User: I'd like to learn what makes a small binding protein better against RNA polymerase subunit sigma-24 from Ferroacidibacillus organovorans. The sequence I have may be only one domain of it.
Target: MDGARYDDPALLELVERAMRGEQNAISDLIRTSARLAYPVAYGILQNRHDAEDAVSEAMYKVIKNLHRVETSAAYRGWLTTLTSRTAIDLSRRRARRQAREEVHEHVPETQAHDTDASDRLALREALAELTPEHRAVLLLRERDGYDYKEISVMLQLPLGTVKSRLAYARKALEKQLEIPLNE
Starting binder: MPYENLTPEEKRILEKFERLMKKAENPLEELLVLIDMARAFKKVNKEIAREVLEEAKEVFKKLFS

Predicted structure:
């Protein structure tokens, strides 16, 4: 993901063909976009099921809104923006539904995630205390390489909010380095 | 040489985290893998955990400096 905001030439060509209306290219673009969107959604949501739901919702929005993308070069950033917003909105809807239904927080964490997660990036534990909003700004900045102004536009946040969420997230990571090892 | 004469459990943990580190695509992911690795070794071999934690602190400094 180094340089994740820069488009791969194969993706650019695929987007161009899809924007021209080629049906095979549209199908391939949706499949490729889902693959690209999943790590964005999972990083924010830290839950496989929720990430899959966010990706499905984002792909519906891609189909509906591809005509609004101005250039193929803009596609990757547009997809990342769309996916990030979708994931944050889903997290808020889940939180509101949970509060309304009084769903117990004691539903066991699914052990099936953990089986797959043993071979995945170990983001979950180190980031667990962050909200989806803090995780989004951290990952857009430090994984995906967007600057503060870009993140402000992407997430529709005041620049000061982006800066404060990043500062908080970095401090939470630094706290994770305080592992007591002696005695 | 804290990596000499590893027990079978220590070796399995090391191999797991070496695979995860190979999959890390940026310094943030490297940091997160190292934090989890240090936690895993804390229960098994604190000398290895200490060395891994020192590496995590160096990655943190480079990432956020």
Where does the binder sit?

Reply: It is modelled against a mostly helical surface of the target. One stretch runs from Asp116 to Leu127, another from Leu138 to Arg143, and a third from Arg170 to Leu177, followed by a loop through Ile179, Leu181 and Glu183. Greasy leucines lie among charged residues there. The binder is three helices: Leu20 on the first faces Asp119, the second lies along the middle of the site, and the third places Leu53, Phe60 and Phe64 near the target's Leu173 and Leu177. Everything here, structures and outcomes alike, is computed; no assay stands behind it.

User: Take the first round: alanine in place of Leu32, glutamine in place of Arg50 and serine in place of Phe60. If these were adopted, would they be worth keeping for binding?

Reply: Not especially; predicted binding barely changes, so the working design stays as it was. Leu32, on the second helix, packed against the target's Ala126 and Leu127, while Ala32 reaches Leu123 instead. Gln50 still rests on Leu181. Ser60 keeps only a faint touch on Glu174 and Leu177, where Phe60 had also covered Leu173. Elsewhere the binder's Leu28 gains Leu123, Glu29 gains Arg120 and Leu31 gains Leu173. Those gains may offset the lost bulk.

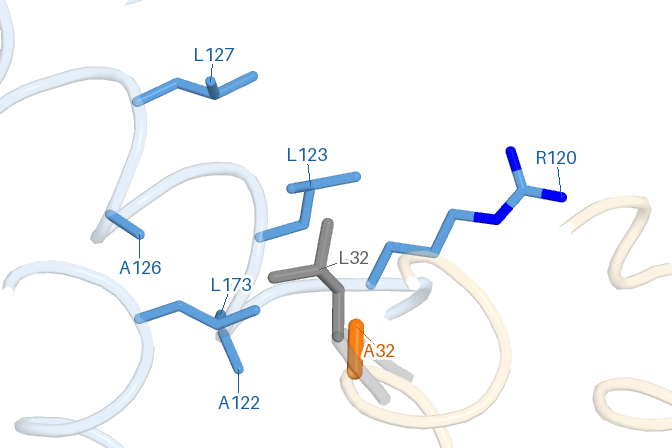
Alanine in place of Leu32, with the old side chain gray, the new one orange and target residues including Leu123, Ala126 and Leu127 blue. Each close-up shows one of several predicted models, with close polar atoms joined by dashes; the text goes by what most predictions agree on, which may be fewer bonds.

User: Next, lysine in place of Glu25, leucine in place of Asp36 and tyrosine in place of Lys42. Beneficial, detrimental or neutral?

Reply: Detrimental, by prediction, and none of the three is kept. Yet Leu36 looks good by itself: Asp36 sat near the target's Glu125, negative beside negative, and leucine packs on Ala122, Leu123 and Ala126 instead. The losses are at the other sites. Lys25, in the loop, no longer meets Met1. Tyr42 keeps a hydrogen bond to the backbone of Pro180 but loses Ile179, and the binder's Ala49 loses Leu181. Those losses may outweigh the gain, though the round can't say which mutation is to blame.

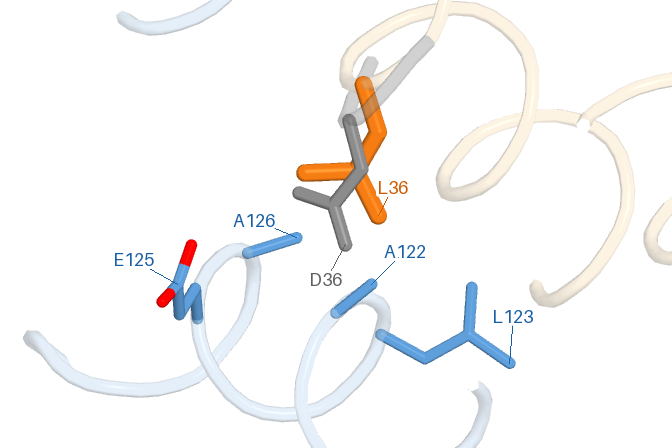
Leucine in place of Asp36, near the target's Ala122, Leu123, Glu125 and Ala126.

User: What does lysine in place of Leu20, together with methionine in place of Ala56, do to affinity for the target?

Reply: It lowers it, and by a wide margin in the predictions. The working design is unchanged. Leu20 packed on the target's Asp119 from the first helix, and Ala56 only grazed Leu177 from the third. With both mutations the model no longer settles on a reliable arrangement, so there are no new contacts to read. A positive lysine near a negative aspartate sounds favorable, so charge alone doesn't account for this result.

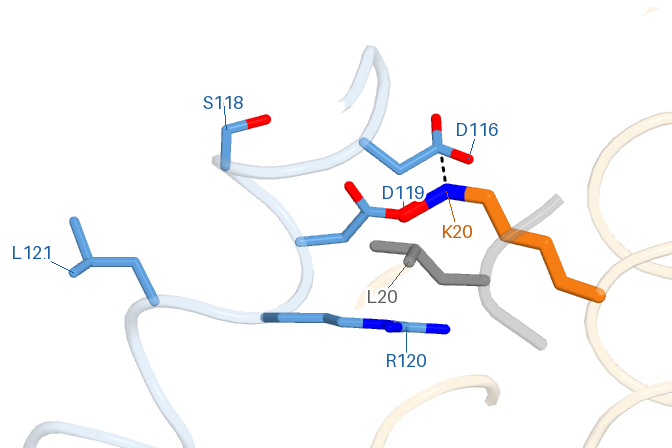
Lysine in place of Leu20, near the target's Asp116, Ser118, Asp119, Arg120 and Leu121.

User: Suppose histidine replaced Asp36 and isoleucine replaced Ala49. What would happen to binding?

Reply: It would probably weaken, so both are set aside. His36 removes the clash of like charges with the target's Glu125 and packs on Ala122. Ile49 keeps Ala49's contact with Leu181. Around it, though, Lys42 loses its hydrogen bond to the backbone of Pro180 and its packing on Leu181, and Arg50 loses Leu181 too. One possible reason is that the bulkier isoleucine crowds its neighbors there.

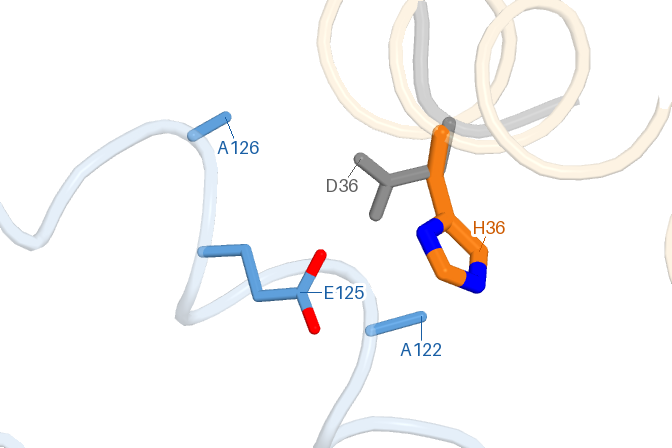
Histidine in place of Asp36, near the target's Ala122, Glu125 and Ala126.

User: Do histidine in place of Leu28, asparagine in place of Glu29 and leucine in place of Phe64 weaken the interaction?

Reply: Yes, the predicted interaction weakens severely, and the working design stands. Leu28 had packed on the target's Leu138 and Glu142, Glu29 on Leu121, and Phe64, near the end of the third helix, on Glu142, Arg170 and Leu173. The altered binder has no dependable modelled pose, so its contacts can't be compared. Swapping greasy Leu28 for a polar ring and shrinking Phe64 could both cost packing, but nothing separates them.

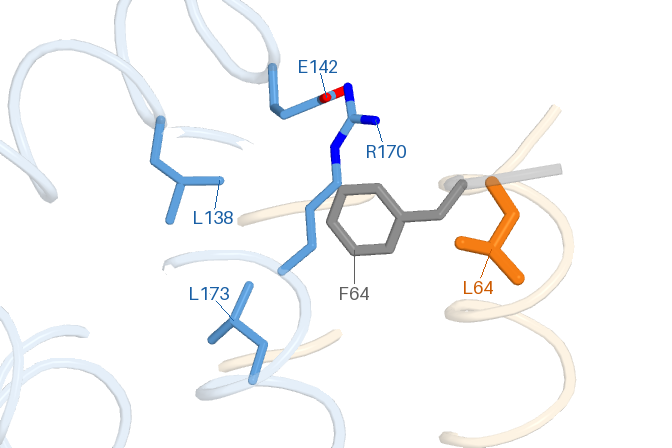
Leucine in place of Phe64, laid onto the earlier design's pose, near the target's Leu138, Glu142, Arg170 and Leu173.

User: Do aspartate in place of Glu15, alanine in place of Lys42 and glycine in place of Ala56 bring stronger binding than the working design?

Reply: No; predicted binding matches it, and nothing is carried forward. Position 15 has no lasting contact with the target before or after, and position 56 merely brushes Leu177 either way. The visible change is at 42, on the second helix: lysine packed on Ile179 and Leu181 and hydrogen-bonded to the backbone of Pro180, while alanine scarcely meets that loop. The binder's Leu31 gains Leu177, which may make up some of the loss.

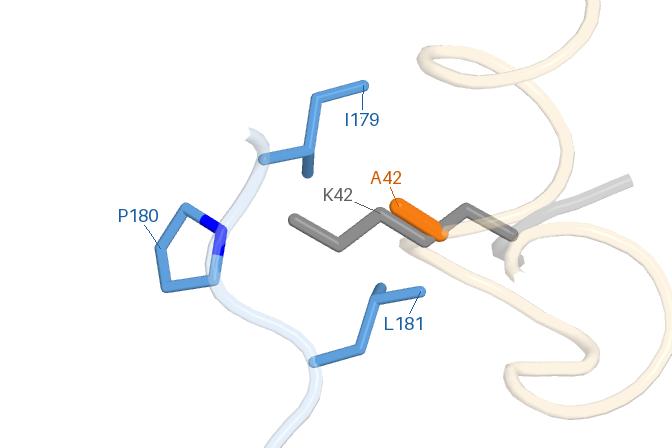
Alanine in place of Lys42, near the target's Ile179, Pro180 and Leu181.

User: If glutamine replaced Leu20 and glutamate replaced Arg50, would the pair be worth keeping?

Reply: Not especially; predicted binding hardly moves, and the working design keeps its leucine and arginine. Gln20 gives up Asp119, but packs on the target's Ser118 and hydrogen-bonds to its backbone. Glu50 still lies against Leu181. Nearby, Lys42 forms a salt bridge with Glu183 while Ala49 loses Leu181. The new polar contacts may roughly balance the lost packing.

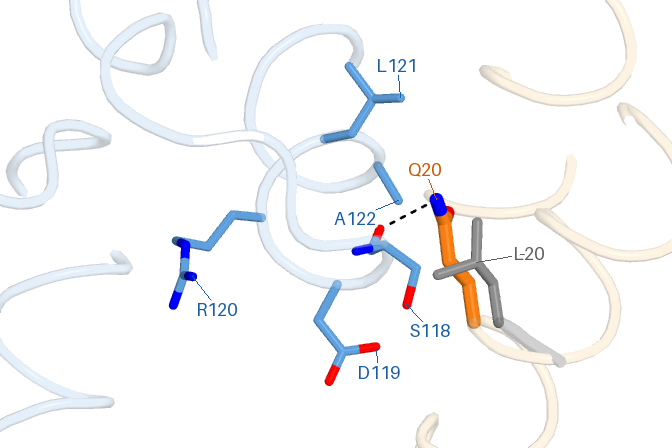
Glutamine in place of Leu20, near the target's Ser118, Asp119, Arg120, Leu121 and Ala122.

User: Now glutamine in place of Glu25 and lysine in place of Ala49. Which label fits?

Reply: Detrimental, and strongly so in the predictions; neither is kept. Glu25 packed on the target's Met1 and Ala49 on Leu181. With both changed, no trustworthy arrangement emerges from the modelling. A long, charged lysine is a poor match for greasy Leu181, which may contribute, but the pair was only tried together.

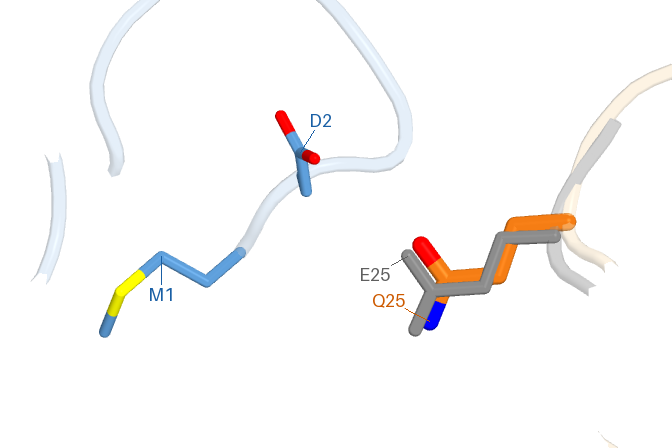
Glutamine in place of Glu25, near the target's Met1 and Asp2.

User: Tell me what glutamate in place of Lys23 and alanine in place of Asp36 do to affinity.

Reply: They raise it, by prediction, and both join the working design. Lys23, on the first helix, had only grazed the target's Asp119; Glu23 forms a salt bridge with Arg120. On the second helix, Ala36 packs on Ala122 where Asp36 had faced the like charge of Glu125. Better-matched charges are a natural explanation, though the two mutations can't be ranked against each other.

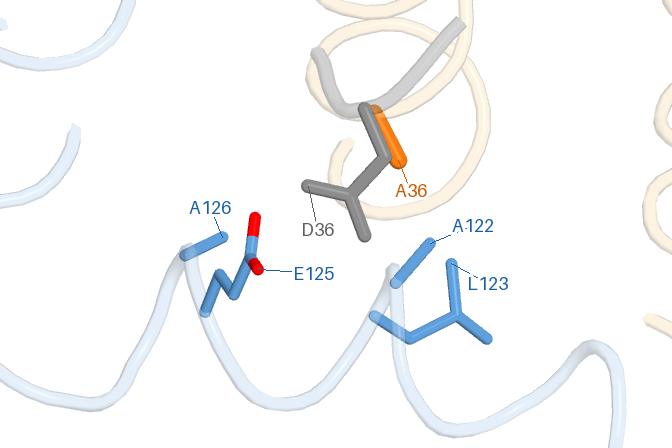
Alanine in place of Asp36, near the target's Ala122, Leu123, Glu125 and Ala126.

User: Suppose arginine replaced Glu23, methionine replaced Leu28 and alanine replaced Lys46. What would happen?

Reply: Binding would probably weaken a great deal, so the working design keeps Glu23, Leu28 and Lys46. Arg23 loses the salt bridge with the target's Arg120, now positive facing positive, and has only a slight touch on Asp116 and Asp119. Ala46 loses lysine's hydrogen bond to the backbone of Glu183, and Lys42 loses Pro180. Met28 actually adds Arg143 and Leu173 to Leu28's contacts, while Glu29 gains Arg143 and Ile35 gains Ala126. The lost polar contacts may matter, but they don't fully explain so large a fall.

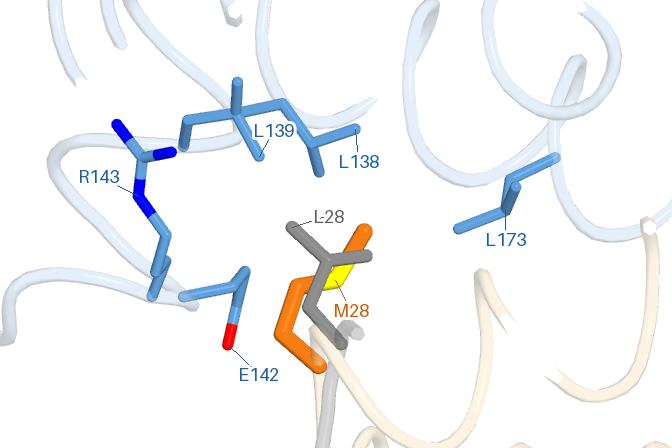
Methionine in place of Leu28, near the target's Leu138, Leu139, Glu142, Arg143 and Leu173.

User: Does putting tyrosine in place of both Arg50 and Phe60 weaken the interaction?

Reply: Yes, the interaction is predicted to weaken, and both tyrosines are dropped. The contacts don't show why. Tyr50 still packs on the target's Leu181. Tyr60 keeps Leu173, Glu174 and Leu177 and adds a hydrogen bond to the backbone of Arg170. Lys46 even gains packing and a backbone hydrogen bond at Leu181; the only listed loss is Lys42's packing on Pro180.

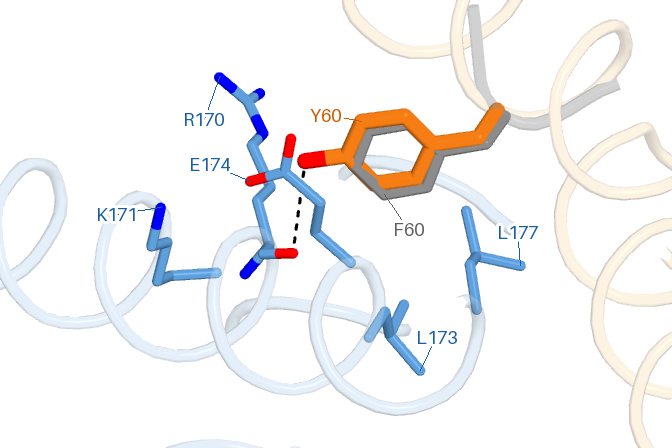
Tyrosine in place of Phe60, near the target's Arg170, Lys171, Leu173, Glu174 and Leu177.

User: Do valine in place of Lys42 and tyrosine in place of Phe64 give stronger binding than the working design?

Reply: No, predicted binding weakens, and the working design is left alone. Val42 only skims Ile179, Pro180 and Leu181, without lysine's hydrogen bond to the backbone of Pro180. Tyr64 gains a hydrogen bond to the target's Glu142 and still packs on Arg170, but loses Leu138 and Leu173. Arg39 gains Ile179, and Ala49 loses Leu181. The more polar tyrosine may suit those leucines less well than phenylalanine does.

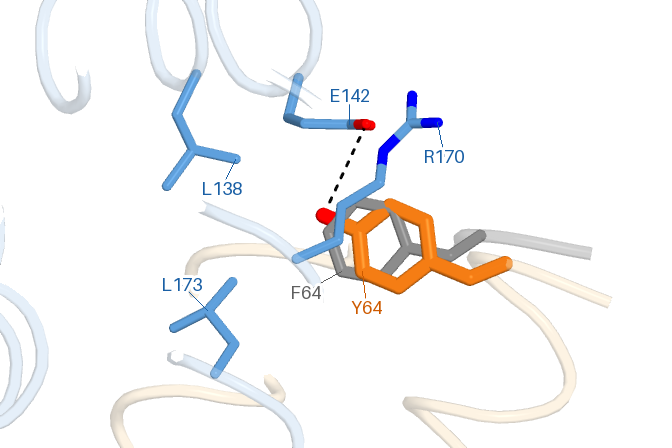
Tyrosine in place of Phe64, near the target's Leu138, Glu142, Arg170 and Leu173.

User: If glutamine replaced Leu32 and aspartate replaced Leu53, would that be worth keeping?

Reply: No, predicted binding declines sharply, and both leucines stay. Leu32 packed on the target's Leu127, and Leu53, on the third helix, on Leu177 and Ile179. The modelling gives no reliable pose for the altered pair. Putting a polar and a charged side chain where greasy ones met greasy neighbors is a likely reason, though their shares are unknown.

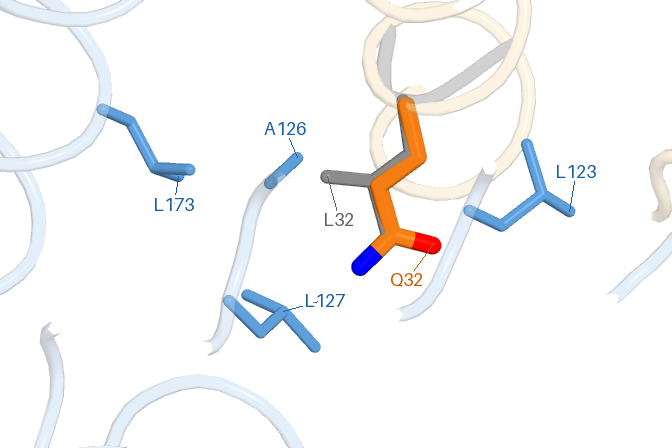
Glutamine in place of Leu32, laid onto the earlier design's pose, near the target's Leu123, Ala126, Leu127 and Leu173.

User: Next, phenylalanine in place of both Leu20 and Asn26. Beneficial, detrimental or neutral?

Reply: Beneficial, by prediction, and both enter the working design. Phe20 keeps Asp119 and adds the target's Arg120 and Leu123. Phe26, in the loop, packs on Arg143 just as Asn26 did. Nearby, Arg39 gains a salt bridge with Glu125, Lys46 gains a hydrogen bond to the backbone of Leu181, and Ala36 shifts from Ala122 to Leu123. The larger ring at 20 plausibly helps by covering more surface, but the pair shares the credit.

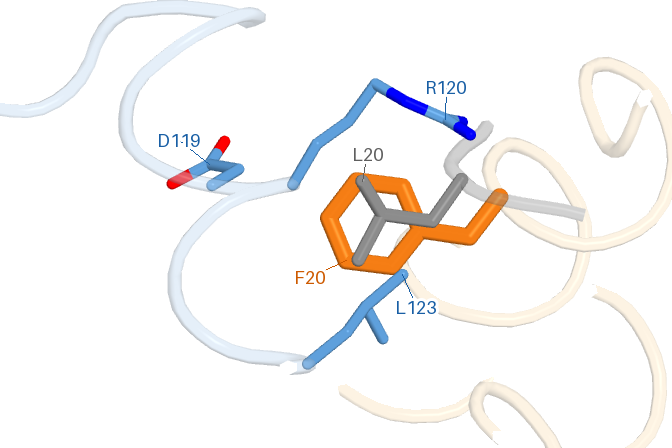
Phenylalanine in place of Leu20, near the target's Asp119, Arg120 and Leu123.

User: What do leucine in place of Phe20, isoleucine in place of Val33 and histidine in place of Phe60 do to affinity?

Reply: They lower it in the predictions, so none is adopted. Leu20 shrinks back to Asp119 alone, and Ile33 loses Val33's contact with the target's Leu123. His60 keeps all of Phe60's packing, on Leu173, Glu174 and Leu177. Leu32 gains Leu123, while Ala36 trades it for Ala122. The smaller side chain at 20 may be part of the cause, but the other two mutations cloud the picture.

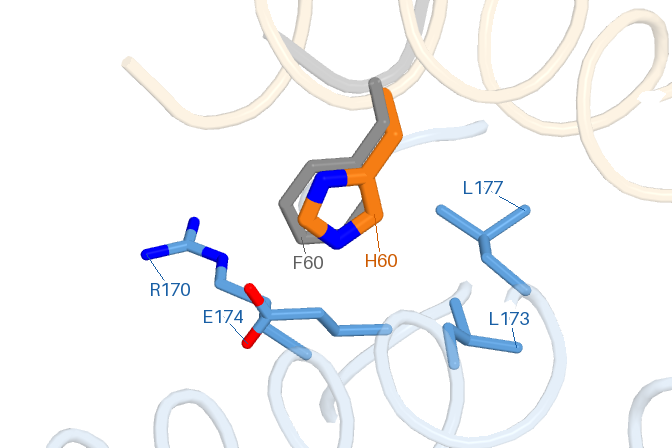
Histidine in place of Phe60, near the target's Arg170, Leu173, Glu174 and Leu177.

User: Suppose alanine replaced Lys42 and histidine replaced Phe60. What would happen to binding?

Reply: It would probably weaken, and the working design keeps Lys42 and Phe60. Ala42 scarcely meets Ile179 and Leu181, giving up the hydrogen bond to the backbone of Pro180. His60 retains phenylalanine's packing and adds a hydrogen bond to the backbone of the target's Arg170. Arg50 gains a hydrogen bond to Asn182, while Lys46 loses its own to the backbone of Leu181. The polar histidine may be less at home beside Leu173 and Leu177, but the contacts don't settle it.

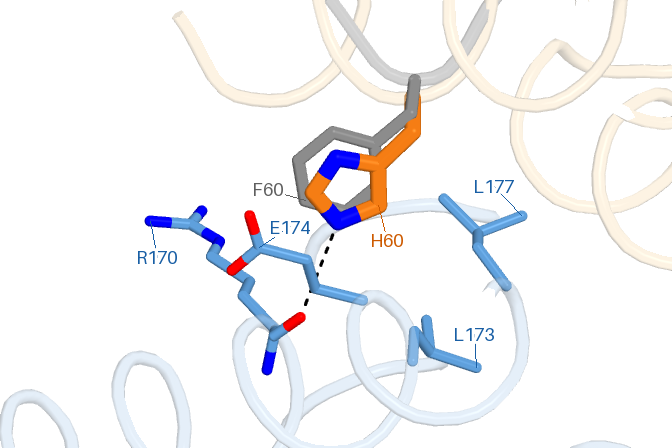
Histidine in place of Phe60, with the target's Arg170, Leu173, Glu174 and Leu177, in the round that also changes Lys42.

User: Do tyrosine in place of Leu14, alanine in place of Glu30 and alanine in place of Lys42 weaken the interaction?

Reply: No, the interaction is predicted to tighten, and all three are carried forward. Positions 14 and 30 have no lasting contact with the target before or after. Ala42 again loses lysine's hold on Pro180 and Leu181. In return, Arg39 packs on Ile179 and Arg50 hydrogen-bonds to the backbone of Leu181, though Lys46 loses its hydrogen bond there. These trades don't clearly explain the gain, and none of the three can claim it alone.

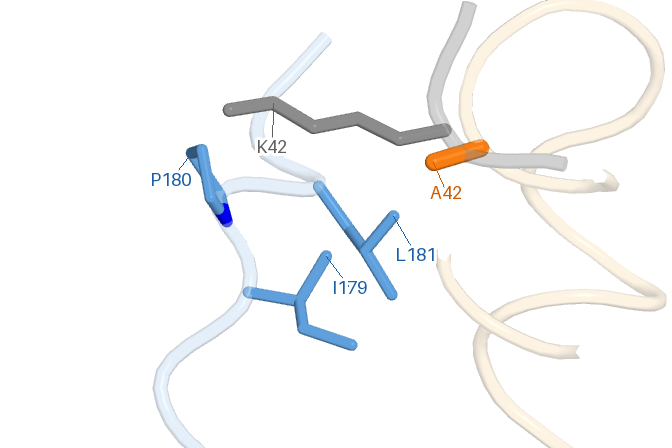
Alanine in place of Lys42, with the target's Ile179, Pro180 and Leu181, in the round that also changes Leu14 and Glu30.

User: Do glutamine in place of Glu18 and isoleucine in place of Leu63 bring stronger binding than the working design?

Reply: No; predicted binding is about equal, and neither is adopted. Position 18 has no steady contact either way. Ile63, near the end of the third helix, packs on the target's Glu142, which Leu63 only grazed, and neighboring Phe64 gains Leu138. These small additions evidently don't register as a net gain.

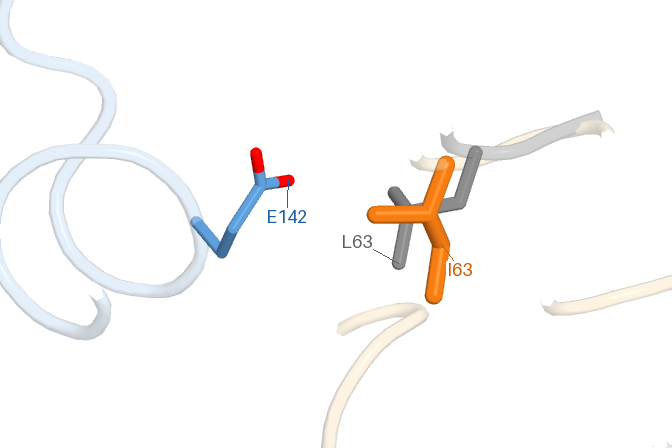
Isoleucine in place of Leu63, near the target's Glu142.

User: So which design comes out best overall?

Reply: The one carrying Tyr14, Phe20, Glu23, Phe26, Ala30, Ala36 and Ala42. It is predicted to bind far better than the starting binder, though whether it really binds is unknown.
Best design: MPYENLTPEEKRIYEKFERFMKEAEFPLEALLVLIAMARAFAKVNKEIAREVLEEAKEVFKKLFS

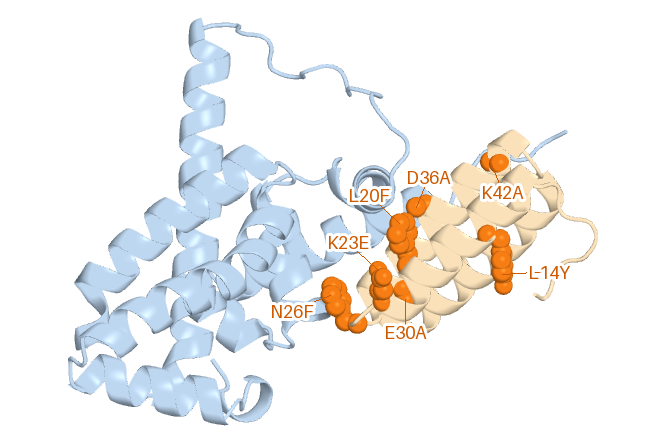
The whole final complex, with the target pale blue, the binder pale orange and the side chains that differ from the start shown as orange spheres.

User: What does this target want from a binder?

Reply: The predictions favor a greasy core with matched charges around it. Leu28, Leu53 and Phe64 meet the target's leucines, and every round that altered one of them lost ground. Phe60 belongs there too: tyrosine and histidine appeared only in losing rounds, though serine passed without much change in an early one. Leu32 tolerated alanine in that same round, but glutamine was part of a collapse.

On the first helix, position 20 favors a broad aromatic ring over Asp119, Arg120 and Leu123, and position 23 a negative charge facing Arg120. On the second, position 36 favors something small and uncharged near Glu125, while Arg39, never varied, pairs with that same glutamate. On the third, position 49 favors a small alanine against Leu181, and Lys46 looks worth keeping. Position 42 is less clear: alanine appeared in rounds that won, lost and drew.

What to avoid, then, is polar or charged groups among the leucines, bulk at 49, and like charges facing Arg120 or Glu125. Because mutations were always tried in groups, each of these remains a lean rather than a proof.